Minibinder variants against the aoiG carrier domain

The site on the carrier domain of the non-reducing polyketide synthase aoiG, from Aspergillus oryzae, poses a mixed chemical problem. Exposed leucine and isoleucine side chains lie near both acidic and basic residues, so a binder has to cover a greasy surface while accommodating charges of either sign.

Target sequence: DGVGTTVGLVLSILAEEIGVNVRDLSNADGLSELGLDSLLSITALGRVRDETDLDLPSDFFLEHSSVAAITAALHAIF

Starting minibinder, 77 residues: MNAQELIDELQRAIEAGDAAAFIHYFGQMAELIYRGPGGDKELYRRLRHKLRDYRDAPESEKQAIRRELLAMLRAAQ

Backbone model:
Amino acid sequence: DGVGTTVGLVLSILAEEIGVNVRDLSNADGLSELGLDSLLSITALGRVRDETDLDLPSDFFLEHSSVAAITAALHAIF
Amino acid sequence: MNAQELIDELQRAIEAGDAAAFIHYFGQMAELIYRGPGGDKELYRRLRHKLRDYRDAPESEKQAIRRELLAMLRAAQ
Repeated sequence: DGVGTTVGLVLSILAEEIGVNVRDLSNADGLSELGLDSLLSITALGRVRDETDLDLPSDFFLEHSSVAAITAALHAIF
Repeated sequence: MNAQELIDELQRAIEAGDAAAFIHYFGQMAELIYRGPGGDKELYRRLRHKLRDYRDAPESEKQAIRRELLAMLRAAQ
């Protein structure tokens, strides 16, 4: 279940960058409600690239801005 | 948009005091560094760390950090 592990790591990184726990991410309708903005999108993406070697497009967190959308997009890559 | 055009836009954003424009063009420049020919992961990491300093800095220091970020980009060219 490599996709599941990758999804978990990406969500962990987002939670840390925003300053919430992973449950708060899952409960939000969209991550902008928790404070995800252009600046955090850049720093979170860089951390994902660094820690997971996952080469996501630069607009990934702009195009996929909820846990459900991110999860679906990651599954589609694999 | 090429690297020189992005540097020009970053300089203009600094001069205009337009923080949103700065972040917009910085994101594009960072992507060019990451994906461009000879992609420089070490520079990308250094820029990301400096961008976090920018995020955490008081507003009074942000303009100086914007100038530092641009200087790092210019030195890499």

The binder meets the target with its second and third helices. Each trial mutates the incumbent, meaning the best design so far, and is compared with it. Mutations always refer to the binder. All structures and binding outcomes here come from computation, and none has been measured.

1. For Y44→W, predicted binding is far weaker than for the starting design. In helix 3, the tyrosine lies against target G46 and R49 and hydrogen-bonds to that arginine. With tryptophan, the model finds no reliable placement for the binder. The larger ring may fit poorly so close to the target helix, and it lacks the tyrosine hydroxyl. Binder Y44 stays.

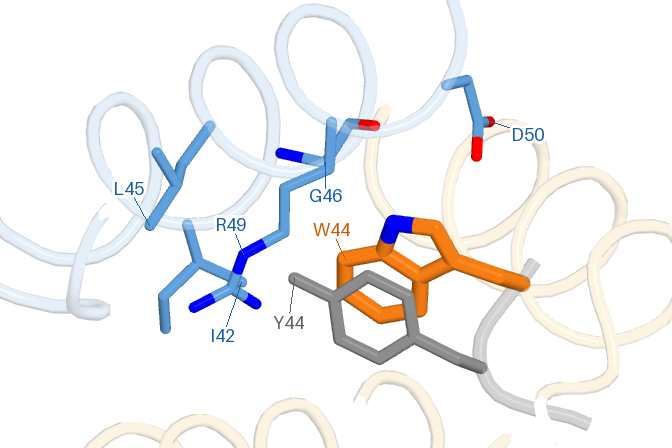
Y44→W, with the old side chain in gray, the new one in orange, and target I42, L45, G46, R49 and D50 in blue. Only one of the repeated predictions is pictured each time, with dashes for its possible hydrogen bonds; the text counts only contacts that most of the models share.

2. I23→G is predicted to make the binder less potent than the incumbent. The helix 2 isoleucine rests on target S38 and L39, which glycine scarcely reaches. Binder F22 and F26 pick up contacts in this area, while binder R55 loses touch with target L39. The rearrangement apparently does not make up for the missing hydrophobic side chain, and isoleucine is kept.

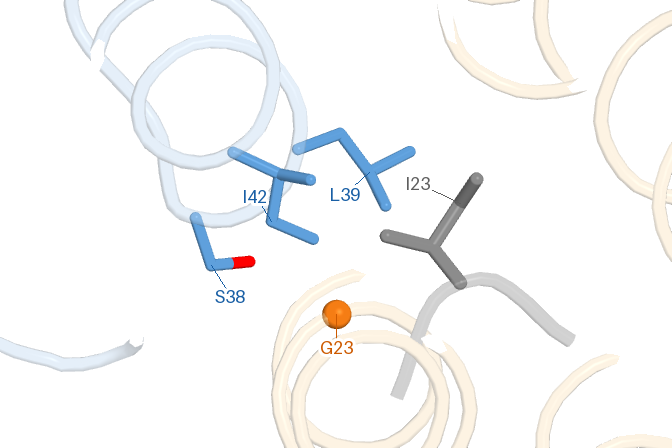
I23→G beside target S38, L39 and I42.

3. With L73→I, modelled engagement of the target intensifies. The position is in helix 4, and neither side chain makes lasting contact with the target, so the contacts do not explain the gain. An effect on the binder's own packing is possible. This variant becomes the incumbent.

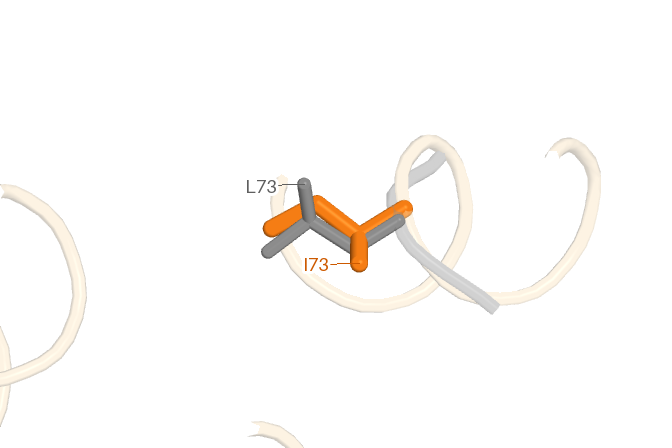
L73→I, with no target residue near enough to draw.

4. The variant carrying Y34→L and R55→M is expected to bind far less strongly than the incumbent. Binder Y34, in helix 2, leans on target R49, while binder R55, in helix 3, forms a salt bridge with target E17 and covers target L39 and L40. The variant has no dependable bound structure. Losing the ring, the charge or both could be responsible, and neither mutation is retained.

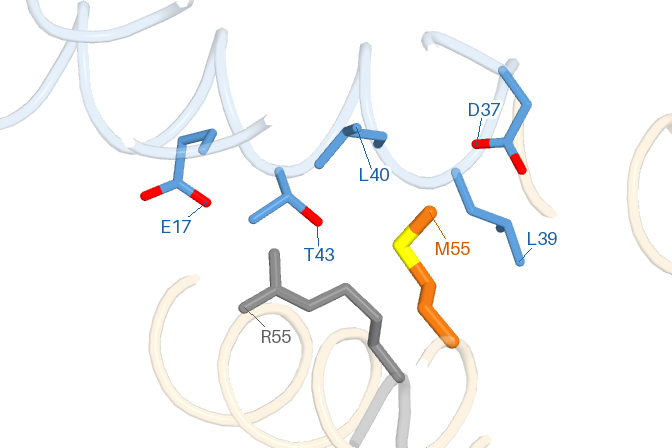
R55→M near target E17, D37, L39, L40 and T43.

5. A76→S leaves the binder's predicted potency about where it is. Near the end of helix 4, neither alanine nor serine holds a contact with the target, which may be why the added hydroxyl matters little. The incumbent is unchanged.

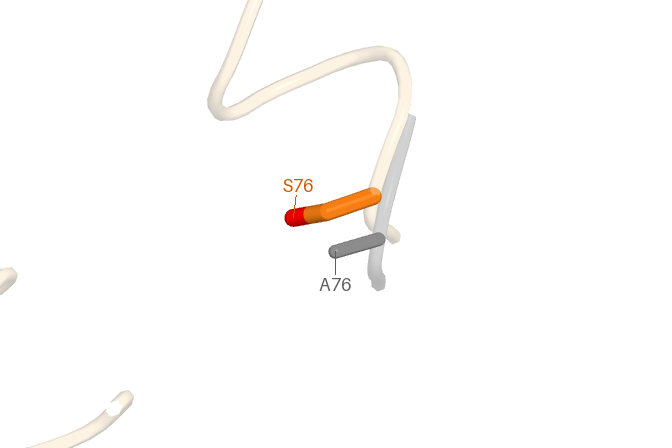
A76→S, with no target residue in drawing range.

6. With E31→A and Y54→F, computed engagement wanes sharply. Binder E31, in helix 2, pairs with the charge of target R49 and touches target S58, and binder Y54, in helix 3, sits against target L39. No bound arrangement can be trusted for the variant. Removing a salt bridge is chemically more drastic than removing a hydroxyl, but the trial cannot separate the two. Both mutations are dropped.

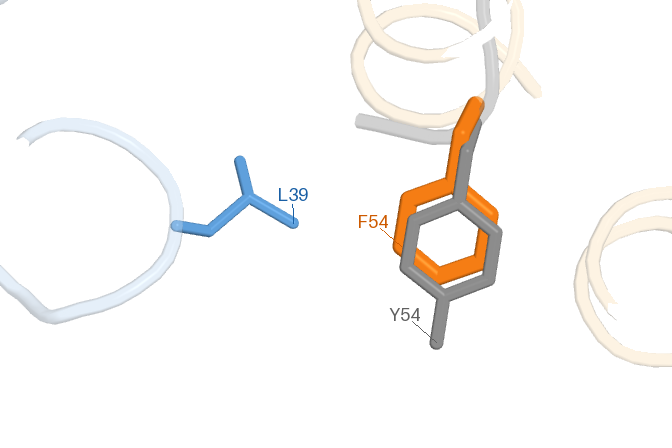
Y54→F beside target L39, with the variant laid onto the earlier design's pose.

7. For E31→Y with Y34→D, modelled binding is far weaker than the incumbent's. Both original helix 2 residues contact target R49, and the variant cannot be placed with confidence. An acid and an aromatic ring are still present, in exchanged positions, which suggests that their exact placement matters. The incumbent stands.

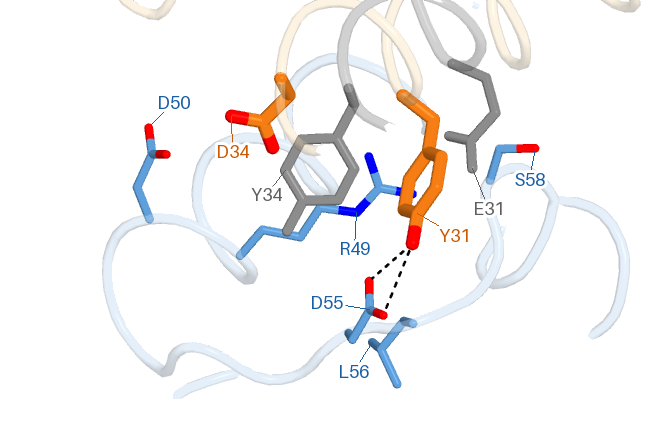
E31→Y and Y34→D near target R49, D50, D55, L56 and S58.

8. D53→K is expected to leave the binder about as potent as the incumbent. Although the position belongs to helix 3, neither residue engages the target consistently. The charge reversal is probably tolerated for that reason, and it is not carried forward.

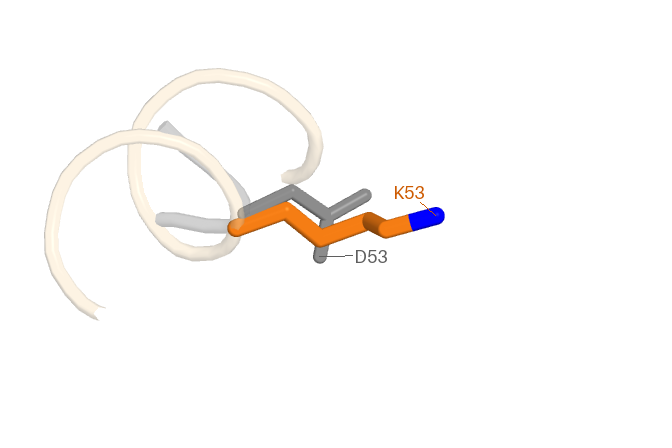
D53→K, with no target residue close enough to show.

9. With R35→P and R55→P, predicted engagement falls steeply. Binder R35, in helix 2, sits near the like charge of target R49, but forms a salt bridge with target D55 and a hydrogen bond to the backbone of target L56. Binder R55 pairs with target E17. The variant yields no credible complex. Proline cannot make these interactions and tends to break helices, so either effect at either position could contribute. Both arginines stay.

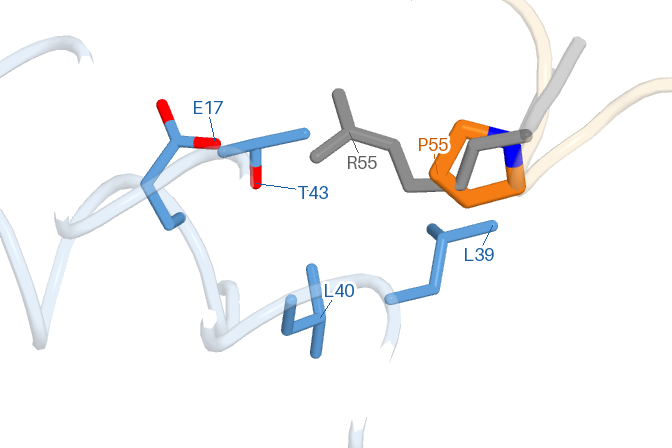
R55→P near target E17, L39, L40 and T43, with the variant laid onto the earlier design's pose.

10. The R45→H variant is computed to bind less strongly than the incumbent. The helix 3 arginine's salt bridge with target D50 becomes a hydrogen bond, and binder R48 loses contact with target T43. Histidine is shorter and mostly neutral, which plausibly makes it a poorer partner for the carboxylate. The mutation is set aside.

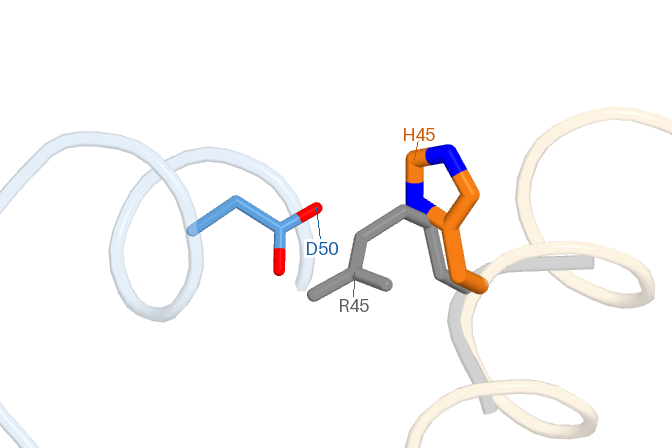
R45→H beside target D50.

11. K50→R with A76→S is predicted to make the binder more potent. Neither position, in helices 3 and 4 respectively, keeps a contact with the target before or after. Elsewhere, binder R35 loses its hydrogen bond to target L56 and binder R52 loses contact with target T43, so the contacts do not account for the gain. A76→S alone changes little in trial 5, which points to K50→R or to the combination. Both enter the incumbent.

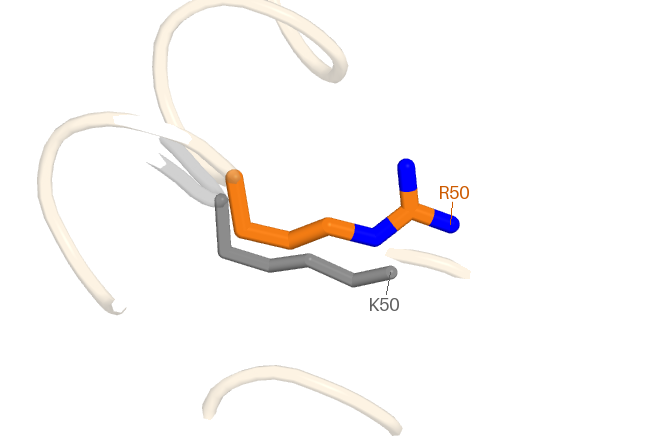
K50→R, with no target residue near enough to draw.

12. With R48→N, modelled engagement strengthens. The helix 3 arginine stretches over target T43, G46 and R47 and pairs with target D50. Asparagine gives up that salt bridge, stays against target G46 and hydrogen-bonds to the backbone of target I42. Binder Y34 now touches and hydrogen-bonds to target D55, and binder R35 regains its bond to target L56. A short polar residue may let the two proteins settle together more favorably. The mutation is carried forward.

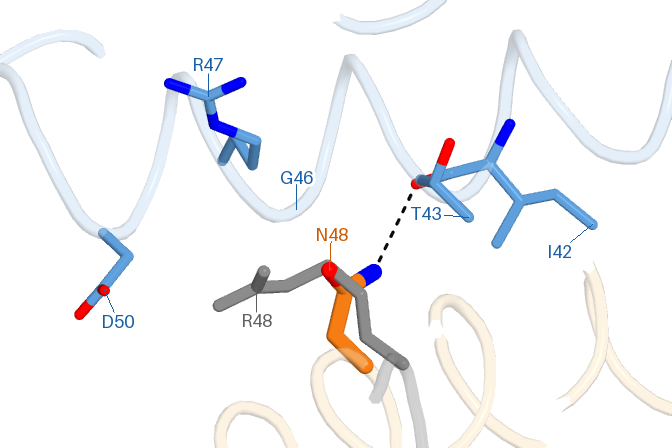
R48→N near target I42, T43, G46, R47 and D50.

13. For R55→N, predicted binding is about as strong as the incumbent's. Asparagine still touches target L39 but loses target L40 and the salt bridge with target E17, while binder F26 gains contact with target I42. That salt bridge thus appears dispensable in this background. The incumbent keeps its arginine.

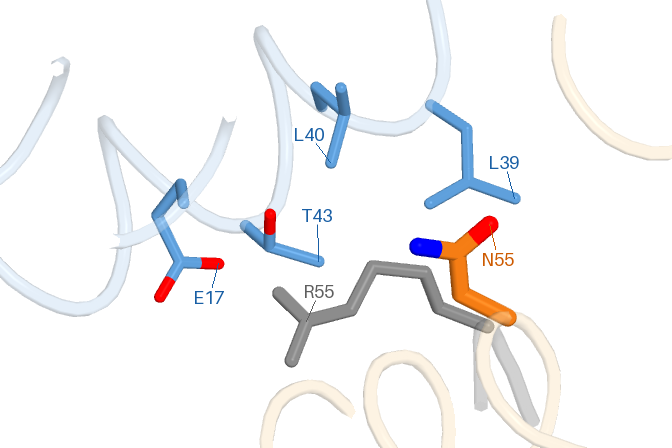
R55→N near target E17, L39, L40 and T43.

14. Y34→W with L51→N is expected to make the binder far less potent. Tryptophan preserves the tyrosine's contacts with target R49 and D55, including the hydrogen bond. In helix 3, however, asparagine only grazes target L39, I42 and T43, where leucine nestles. Binder R35 also loses its bond to target L56. Lost hydrophobic packing is the likelier cause, although neither mutation is tested alone. Both are dropped.

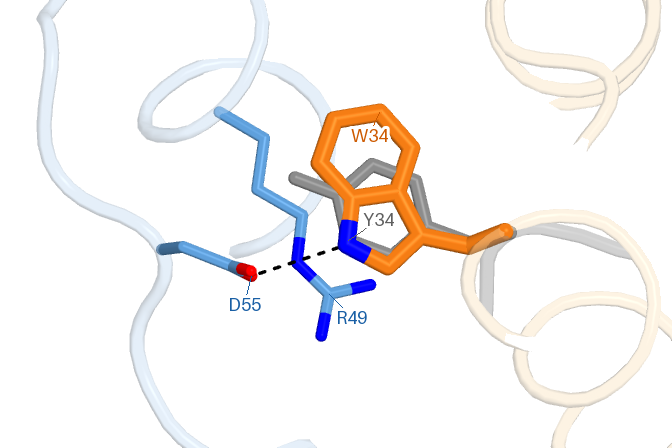
Y34→W beside target R49 and D55.

15. With G27→I, computed engagement wanes greatly. The helix 2 glycine only brushes target I42. Isoleucine makes firm contact there, and binder R55 gains a hydrogen bond to target T43, but binder I23 comes away from target S38 and L39. The added bulk may act as a wedge that disrupts neighboring packing. Glycine stays.

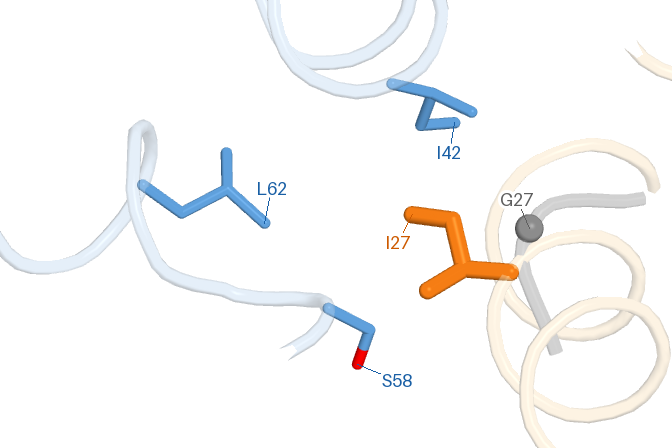
G27→I near target I42, S58 and L62.

16. The R45→K variant is predicted to bind about as strongly as the incumbent. Lysine, like arginine, lies against target D50 and forms a salt bridge with it. Together with the histidine result in trial 10, this suggests that the position needs a positive charge on a long side chain. The incumbent is unchanged.

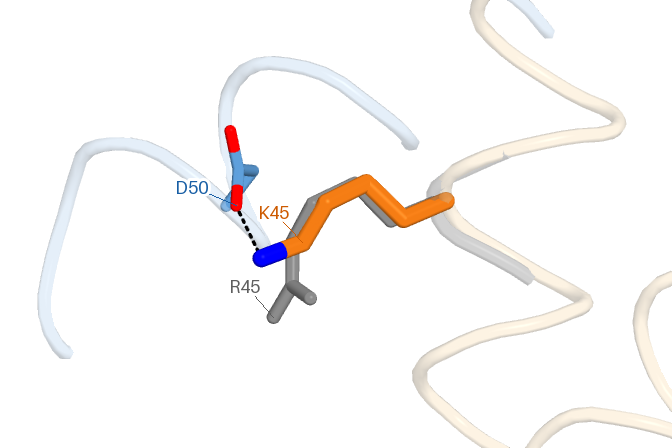
R45→K beside target D50.

17. L51→Y makes the binder far less potent in the model. Tyrosine contacts the same target residues as leucine, L39, I42 and T43, and binder F26 gains contact with target I42, so the contacts alone do not explain the loss. A larger, rigid ring with a polar tip may suit this patch less well than an aliphatic side chain. Leucine is kept.

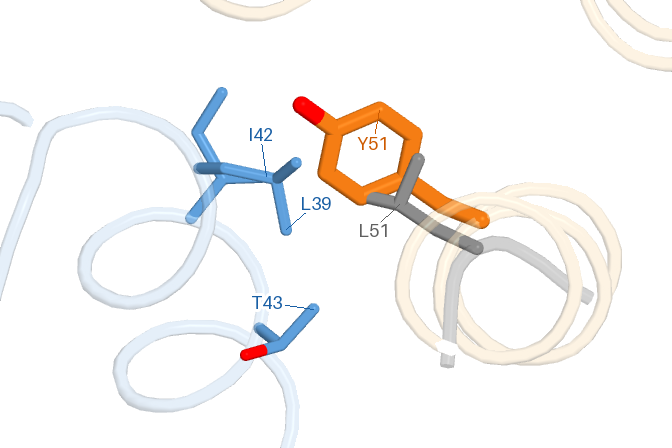
L51→Y beside target L39, I42 and T43.

The best design overall is the variant from trial 12, which carries R48→N, K50→R, L73→I and A76→S. It is predicted to bind far better than the starting design, and its interface is modelled with confidence.

Final sequence: MNAQELIDELQRAIEAGDAAAFIHYFGQMAELIYRGPGGDKELYRRLNHRLRDYRDAPESEKQAIRRELLAMIRASQ

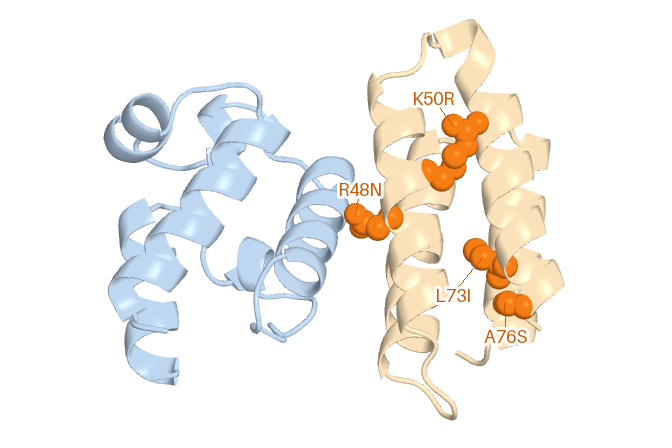
The final complex, with the target in pale blue, the binder in pale orange and the side chains that differ from the start as orange spheres.

Over the hydrophobic patch around target L39 and I42, the predictions favor aliphatic side chains at binder positions 23 and 51, with glycine leaving room at 27. At binder position 48, they prefer an asparagine that reaches the target backbone over a salt-bridging arginine. Binder position 44 does much better with tyrosine than with tryptophan, and position 45 calls for arginine or lysine opposite target D50.

The favored design also keeps binder E31, Y34 and R35 around target R49 and D55, and binder Y54 on target L39, although these are mutated only in pairs and their individual weight is uncertain. Binder position 55 accepts asparagine in place of arginine. Away from the interface, the predictions favor binder I73, and R50 together with S76, for reasons the contacts do not reveal.

The predicted liabilities in the binder are added bulk at 27, 44 or 51, loss of the side chain at 23 and loss of the charge at 45. On the less direct evidence of paired mutations, a polar residue at 51 and prolines in the contacting helices are also best avoided.